What makes a better minibinder for a DUF7344 domain-containing protein

The target is a DUF7344 domain-containing protein from Halobacteriales.

Target sequence: MKNGVADGRADDSRAVPSPRDSESEAPPLSEDNLFDALSSKRGRYVLLALRRADGPVEIDDLVETVASWETGKPIDLVSQDHRKRVLTSLRHSQLPKLAMMGLIEYDETTVERDSYAEQADPYLDIAAARDQNVDL

Starting binder sequence: RRRYPVSYEDLSYDVARALEEVNGEEVETDFTLVGGSLDEDDNTITEVYEDADGNTLTVYYKLDPDGDVTLIAAYLDANR

A model of the two together, with the target as the first chain:
């Protein structure tokens, strides 16, 4: 598959693995579970933010990044009410769901990628290419 | 038990107004989250906050299909 450099999509310098050429170090997640975990835009933004950070992220910083991407606003223009909504949903919905799938690990202050996170990356790449607000 | 329905955009303002109504004067109060859960049967999130005086603010959100939350209601129970 080729999209050229100007399209910002996967380029011919990277082969798409065939289903039979998997090299995952963790057992594969089922496609149903993976798509269920990725069904939330906010959940996908969590995974993208963690991949960009390449390490643990403070939950308050994660909230700011997600809220900024959702609105297309710079971080300093995101309202406190919006940050509160994002924090509330992450705390009770997206973070527990992603953690149960082994995609992230988190506590009250930090979030980071876990052993299954790389299995989501090809799908996140497709979603990010279609989303004008994500700044990787 | 006092009930103060709130709009999502006015949550902090309505909490301050509710506390002022109970106390009779303008109040600055910090609430701390002390409990929370998601009921997956009806997608309701409940959060419970407490201030230093033991007043309890209970806030209900609906978890929307797109993963955002919508404020349903907030209730202030004054300690005593």
């Amino acid at each position: 598959m080729k999209n050229g450099v100007a399209d910002g999509r996967a380029d011919d310098s990277r082969a798409v693995p065939s289903p039979r050429d998997s090299e995952s170090e963790a057992p594969p997640l089922s496609e149903d579970n993976l798509f269920d975990a990725l069904s939330s835009k906010r959940g996908r933004y969590v995974l993208l933010a963690l991949r960009r950070a390449d390490g643990p992220v403070e939950i308050d910083d994660l909230v700011e990044t997600v809220a900024s991407w959702e609105t297309g606003k710079p971080i300093d223009l995101v309202s406190q009410d919006h940050r509160k909504r994002v924090l509330t949903s992450l705390r009770h919905s997206q973070l527990p769901k992603l953690a149960m799938m082994g995609l992230i690990e988190y506590d009250e202050t930090t979030v980071e990628r876990d052993s299954y996170a790389e299995q989501a990356d090809p799908y996140l790449d497709i979603a990010a290419a279609r989303d004008q607000n994500v700044d990787l | 038990r006092r009930r103060y329905p709130v709009s999502y955009e006015d949550l902090s303002y309505d909490v301050a107004r509710a506390l002022e109504e109970v106390n009779g004067e303008e109040v600055e109060t910090d609430f701390t989250l002390v409990g929370g859960s998601l009921d997956e049967d009806d997608n309701t999130i409940t959060e419970v906050y407490e201030d230093a005086d033991g007043n309890t603010l209970t806030v209900y959100y609906k978890l929307d299909p797109d993963g955002d939350v919508t404020l349903i209601a907030a209730y202030l129970d004054a300690n005593r």

All structures here, and all verdicts on whether a mutation helps, harms or spares binding, come from computation rather than measurement.

What happens with G67H, at a binder glycine whose backbone hydrogen-bonds to the target's Q94? The variant ranks worse than the parent sequence, which for now is the starting design. It cannot be placed reliably on the target, so its contacts are unknown. Glycine fits tight spaces and unusual backbone angles, and histidine may disturb the geometry that the hydrogen bond needs.

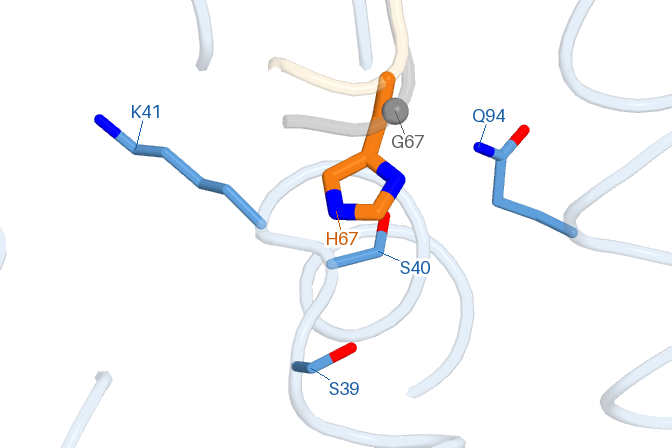
G67H near the target's S39, S40, K41 and Q94, with the old residue in gray, the new one in orange and target residues in blue. The close-ups each come from a single predicted structure, whose polar contacts are dashed; the text goes by what most predictions agree on, which may be fewer bonds.

How does the binder respond to L38K with D68S? Its L38 only grazes the target's H92, while D68 rests against the target's R42 and forms salt bridges with R42 and R85. The pair is predicted to be strongly deleterious, and the binding mode becomes uncertain. Serine cannot balance the charge of these arginines, which is a plausible cause, although the added lysine may share the blame.

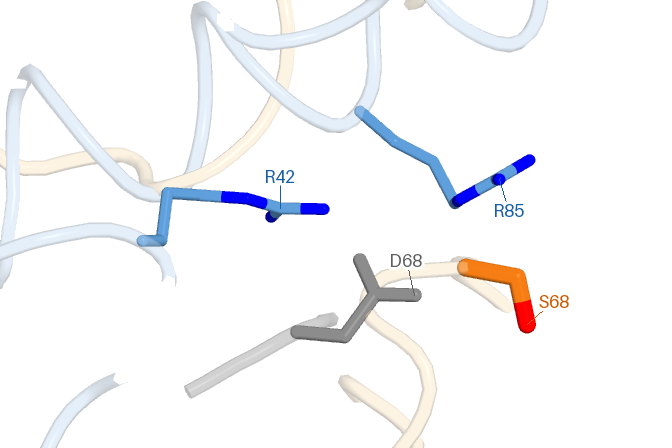
D68S beside the target's R42 and R85, with the variant laid onto the parent's pose.

What about E9R together with V69A? The binder's E9 brushes the target's D81, and V69 nestles against the helical target residues R85, T88 and S89. This variant is expected to be a much weaker binder and yields no dependable complex. Alanine probably leaves a gap where valine's two methyl groups sat, but the charge reversal at position 9 could also matter.

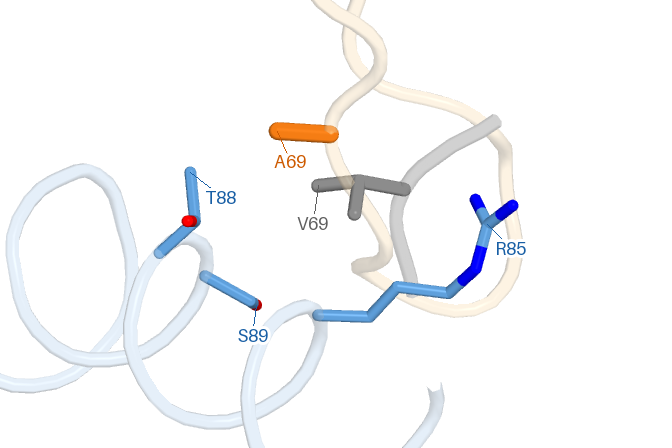
V69A with the target's R85, T88 and S89.

And V69S alone, at that same contact with the target's R85, T88 and S89? It underperforms in silico by a wide margin, with no clear placement on the target. This time the loss belongs to position 69. Serine is smaller and more polar than valine, suggesting that the site needs nonpolar bulk even though the target residues around it are polar.

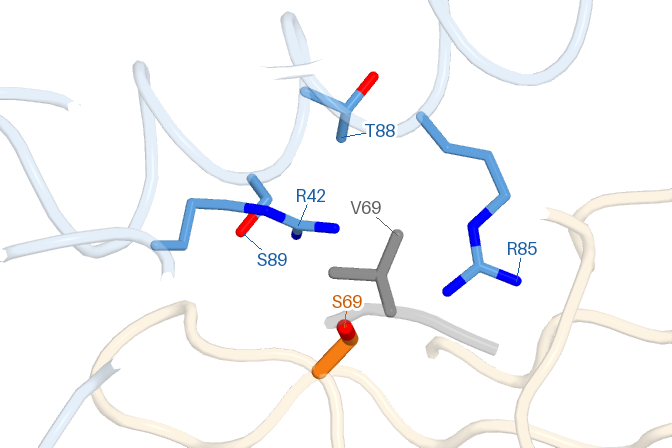
V69S among the target's R42, R85, T88 and S89.

How do E9G and D68E fare, changing the binder's light touch on the target's D81 and its salt bridges to R42 and R85? The variant ranks worse, and its docking is unreliable. Glutamate keeps the negative charge but carries it one carbon farther out, perhaps too far for the arginines. Alternatively, glycine at position 9 may loosen its strand.

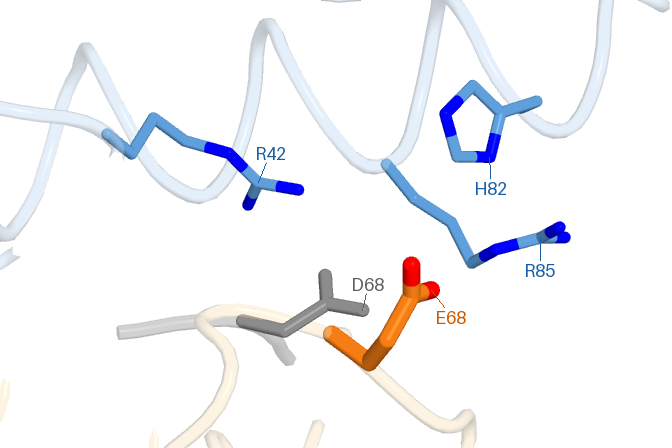
D68E near the target's R42, H82 and R85.

What if V69A is paired with G36S? The binder's G36 lies at the fringe of the target's H92, and V69 meets R85, T88 and S89. Predicted binding is much weaker, and no trustworthy arrangement emerges. The effect of G36S is not isolated, but every variant so far that shrinks V69 suffers heavily, which points to lost packing there.

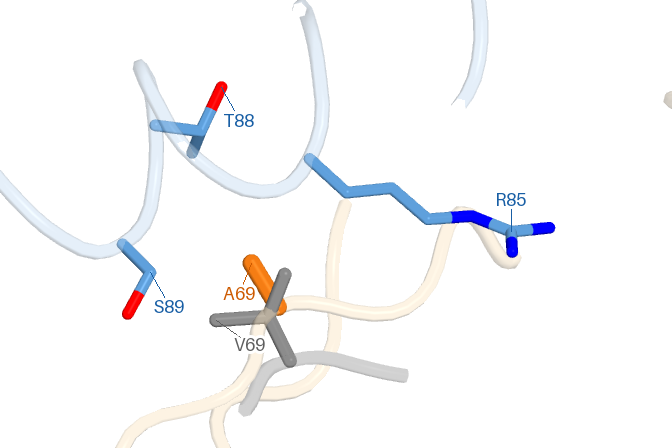
V69A and the target's R85, T88 and S89.

What do L38P and Y61N do together? The binder's L38 skims the target's H92, and Y61 leans on the target's T88. The combination ranks far worse and leaves the complex poorly defined. Either mutation could be responsible: proline removes a backbone hydrogen-bond donor from a strand, and asparagine offers T88 much less surface than an aromatic ring does.

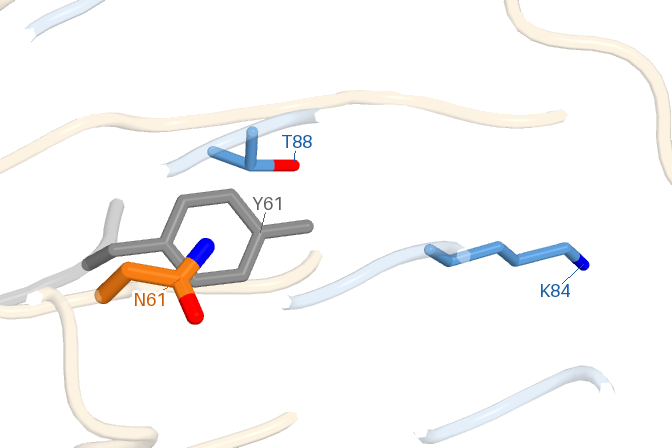
Y61N near the target's K84 and T88.

How does the pair S37T and L63I compare? The binder's S37 is in marginal contact with the target's H92, while L63 sits against the target's S93. The variant is expected to be a far weaker binder, with no reliable model of its contacts. Both mutations look mild, yet both add a branch next to the backbone, so a change in shape at either site may spoil the fit.

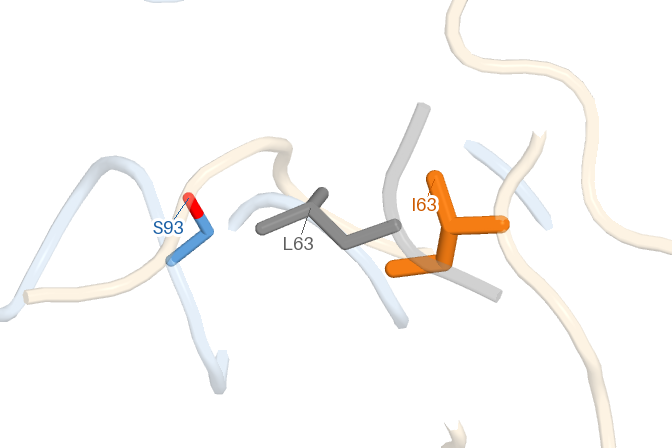
L63I beside the target's S93, with the variant laid onto the parent's pose.

What follows from Y61L with G67S? In the parent, Y61 covers the target's T88 and the backbone of G67 bonds to the target's Q94. The pair is predicted to be highly deleterious, and its position on the target is unresolved. Leucine stays hydrophobic but lacks tyrosine's flat face, and serine, like histidine earlier, adds a side chain where there may be no room. Their effects cannot be separated.

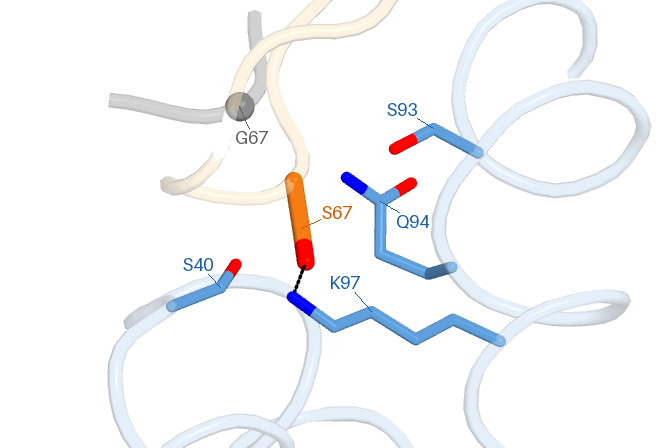
G67S near the target's S40, S93, Q94 and K97.

What is the effect of D66V with V69I? The binder's D66, in a loop, lightly touches the target's S40 and K41, and V69 fills the space by R85, T88 and S89. This variant underperforms badly in silico and gives no convincing complex. Isoleucine's extra carbon may overfill a site suited to valine, though losing a negative charge near K41 could also explain the result.

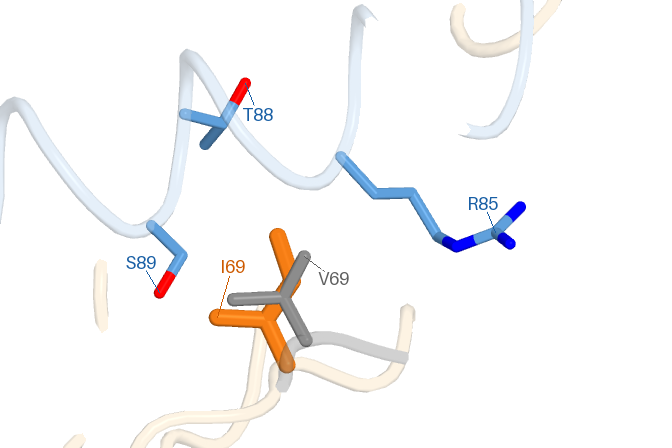
V69I against the target's R85, T88 and S89.

What about E21N and V48T, at two binder strand positions that have no lasting contact with the target? The variant ranks better and becomes the parent sequence, so both mutations carry forward. Neither new residue engages the target steadily. The binder shifts its pose, and its E47 loses a salt bridge to the target's R91. These contacts do not explain the gain, and neither mutation can be credited alone.

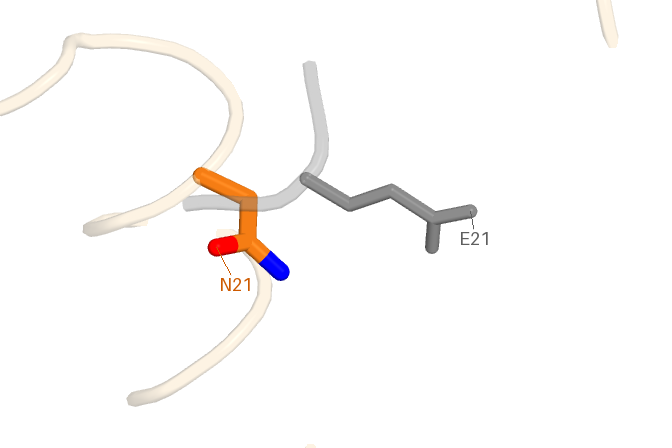
E21N, with the earlier binder laid onto the variant's pose and no target residue close enough to be drawn.

How does this parent take D68W, which replaces the aspartate paired with the target's R42 and R85? The mutation is predicted to be severely deleterious, leaving the binding mode in doubt. Tryptophan can stack against arginine, but it is bulky and cannot form salt bridges. Taken with the serine and glutamate variants, this suggests a preference for a short, negatively charged side chain.

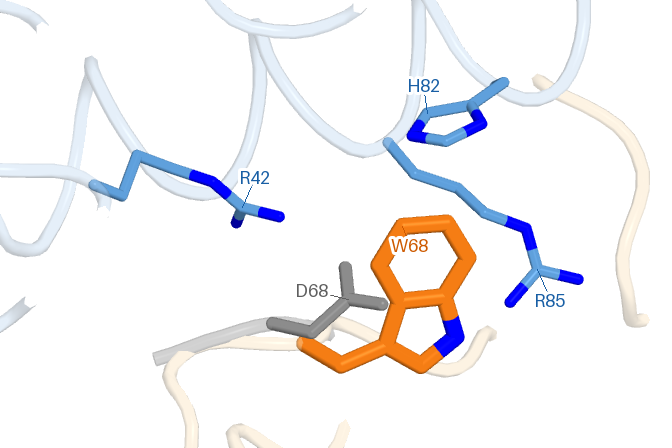
D68W near the target's R42, H82 and R85.

What happens when L33E and Y61K are combined? The binder's L33 lies against the target's R91, and Y61 against the target's T88. The variant ranks far worse and cannot be docked with any certainty. Glutamate might in principle pair with R91, but both mutations put charges where hydrophobic surface was. The lysine may also be unwelcome on a target face already rich in positive charge.

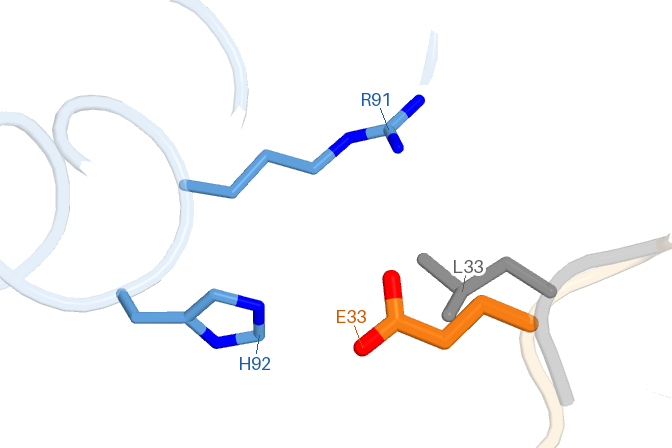
L33E by the target's R91 and H92, with the variant laid onto the parent's pose.

How about L33I with E47V? The binder's L33 contacts the target's R91, while E47 forms a salt bridge with the target's K84 and both touches and hydrogen-bonds to H92. The result is expected to be a much weaker binder, and its interface is undetermined. Valine can make neither of glutamate's polar interactions, a likely cost, although the reshaped side chain at position 33 may contribute.

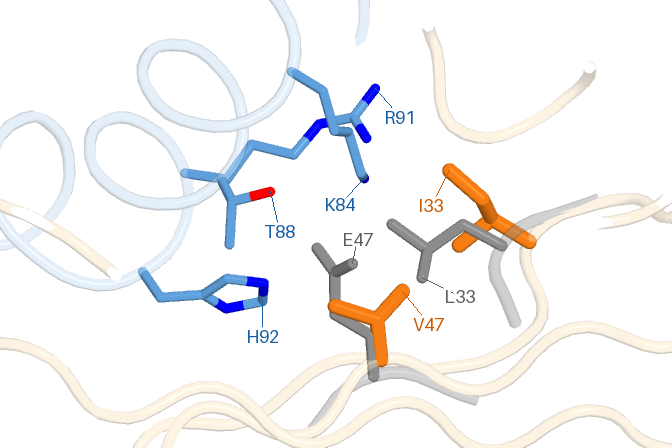
E47V and L33I near the target's K84, T88, R91 and H92, with the variant laid onto the parent's pose.

What does D10V do, at a binder strand position with no persistent target contact? It outperforms the parent in silico and is carried forward. The new valine rests against the target's K84. Nearby, the binder's Y13 gains contacts with the target's D60, V63 and R83, while L33 loses its contact with R91. Valine suits strands and can cover the hydrocarbon part of a lysine side chain, so it probably helps this edge of the binder settle onto the target.

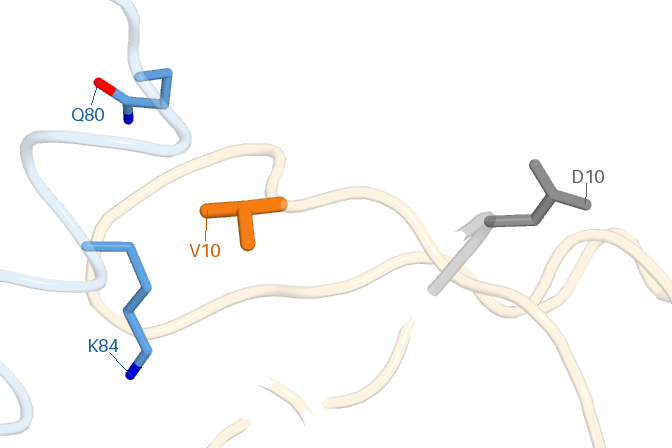
D10V near the target's Q80 and K84, with the earlier binder laid onto the variant's pose.

What comes of L11T with Y61S? The binder's L11 just reaches the target's Q80, and Y61 still lies on T88. The variant ranks far worse, with no credible placement. Serine removes the aromatic ring, and asparagine, leucine and lysine at this position also accompanied large losses. That pattern suggests the tyrosine matters, although it is never changed on its own.

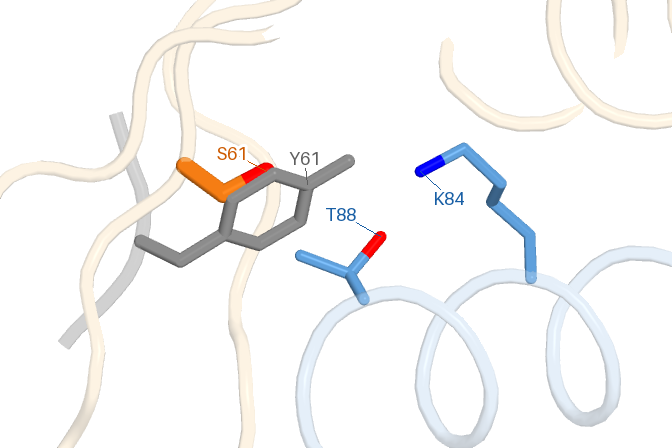
Y61S near the target's K84 and T88.

How do V15T and E47D fare? The binder's V15 has no regular contact with the target, whereas E47 forms a salt bridge with the target's K84 and touches and hydrogen-bonds to H92. The pair is predicted to be beneficial, and both mutations are kept. T15 still makes no steady contact. D47 keeps the interactions with H92, but now lies against R91 and forms its salt bridge there instead of with K84.

Elsewhere, the binder's Y8 gains packing and a backbone hydrogen bond with the target's K84, and E9 meets Q80, while Y13 loses its packing against D60, V63 and R83. The shorter acid may fit better beside R91 and H92 while preserving the charge that valine lacked, but a contribution from V15T cannot be excluded.

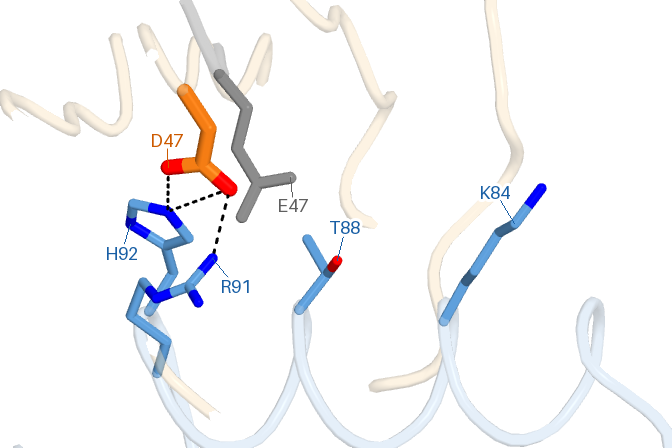
E47D among the target's K84, T88, R91 and H92.

This variant is the best overall. It carries D10V, V15T, E21N, E47D and V48T, ranks far better than the starting design, and has a confidently predicted interface.

Final binder sequence: RRRYPVSYEVLSYDTARALENVNGEEVETDFTLVGGSLDEDDNTITDTYEDADGNTLTVYYKLDPDGDVTLIAAYLDANR

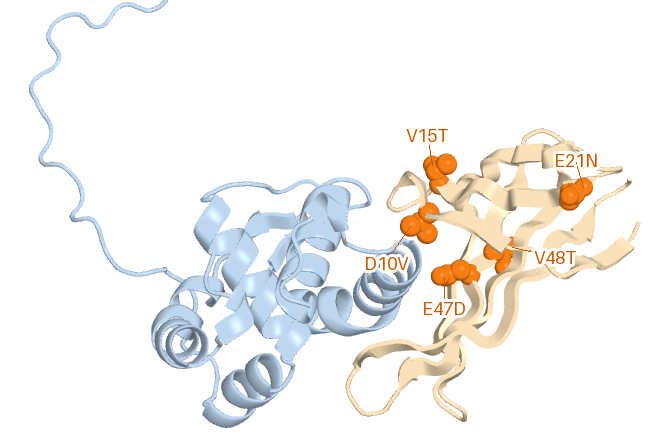
The final complex, with the target in pale blue, the binder in pale orange and the side chains that differ from the start as orange spheres.

The predictions favor a binder that lays its strands along the target's helical stretch from Q80 to Q94, combining close packing with well-placed acids. They favor valine at binder position 69 against the target's R85, T88 and S89, and aspartate at 68 for R42 and R85. Glycine is preferred at 67, where the backbone bonds to Q94. The binder's Y61 on T88, L63 on S93 and L33 on R91 appear worth keeping, though each was changed only alongside another mutation. An acid at 47, aspartate in the best design, serves R91 and H92, while the binder's I45 covers T88 and H92.

At the other end of the interface, the predictions favor valine over aspartate at binder position 10. In the final model it touches the target's R83, K84 and L87, and its backbone bonds to Q80. The binder's Y8 holds K84, and Y13 lies against the target's I59, L87, R91 and E108, with backbone hydrogen bonds to D60 and R91. The binder's D14 sits near the like-charged E108, a possible weakness that remains untested.

The changes to avoid, on these predictions, are resizing V69, adding a side chain at 67, removing the acids at 47 and 68, and giving up the ring at 61. Even mild-looking mutations around these positions accompany large predicted losses, so shape seems to matter as much as chemical class.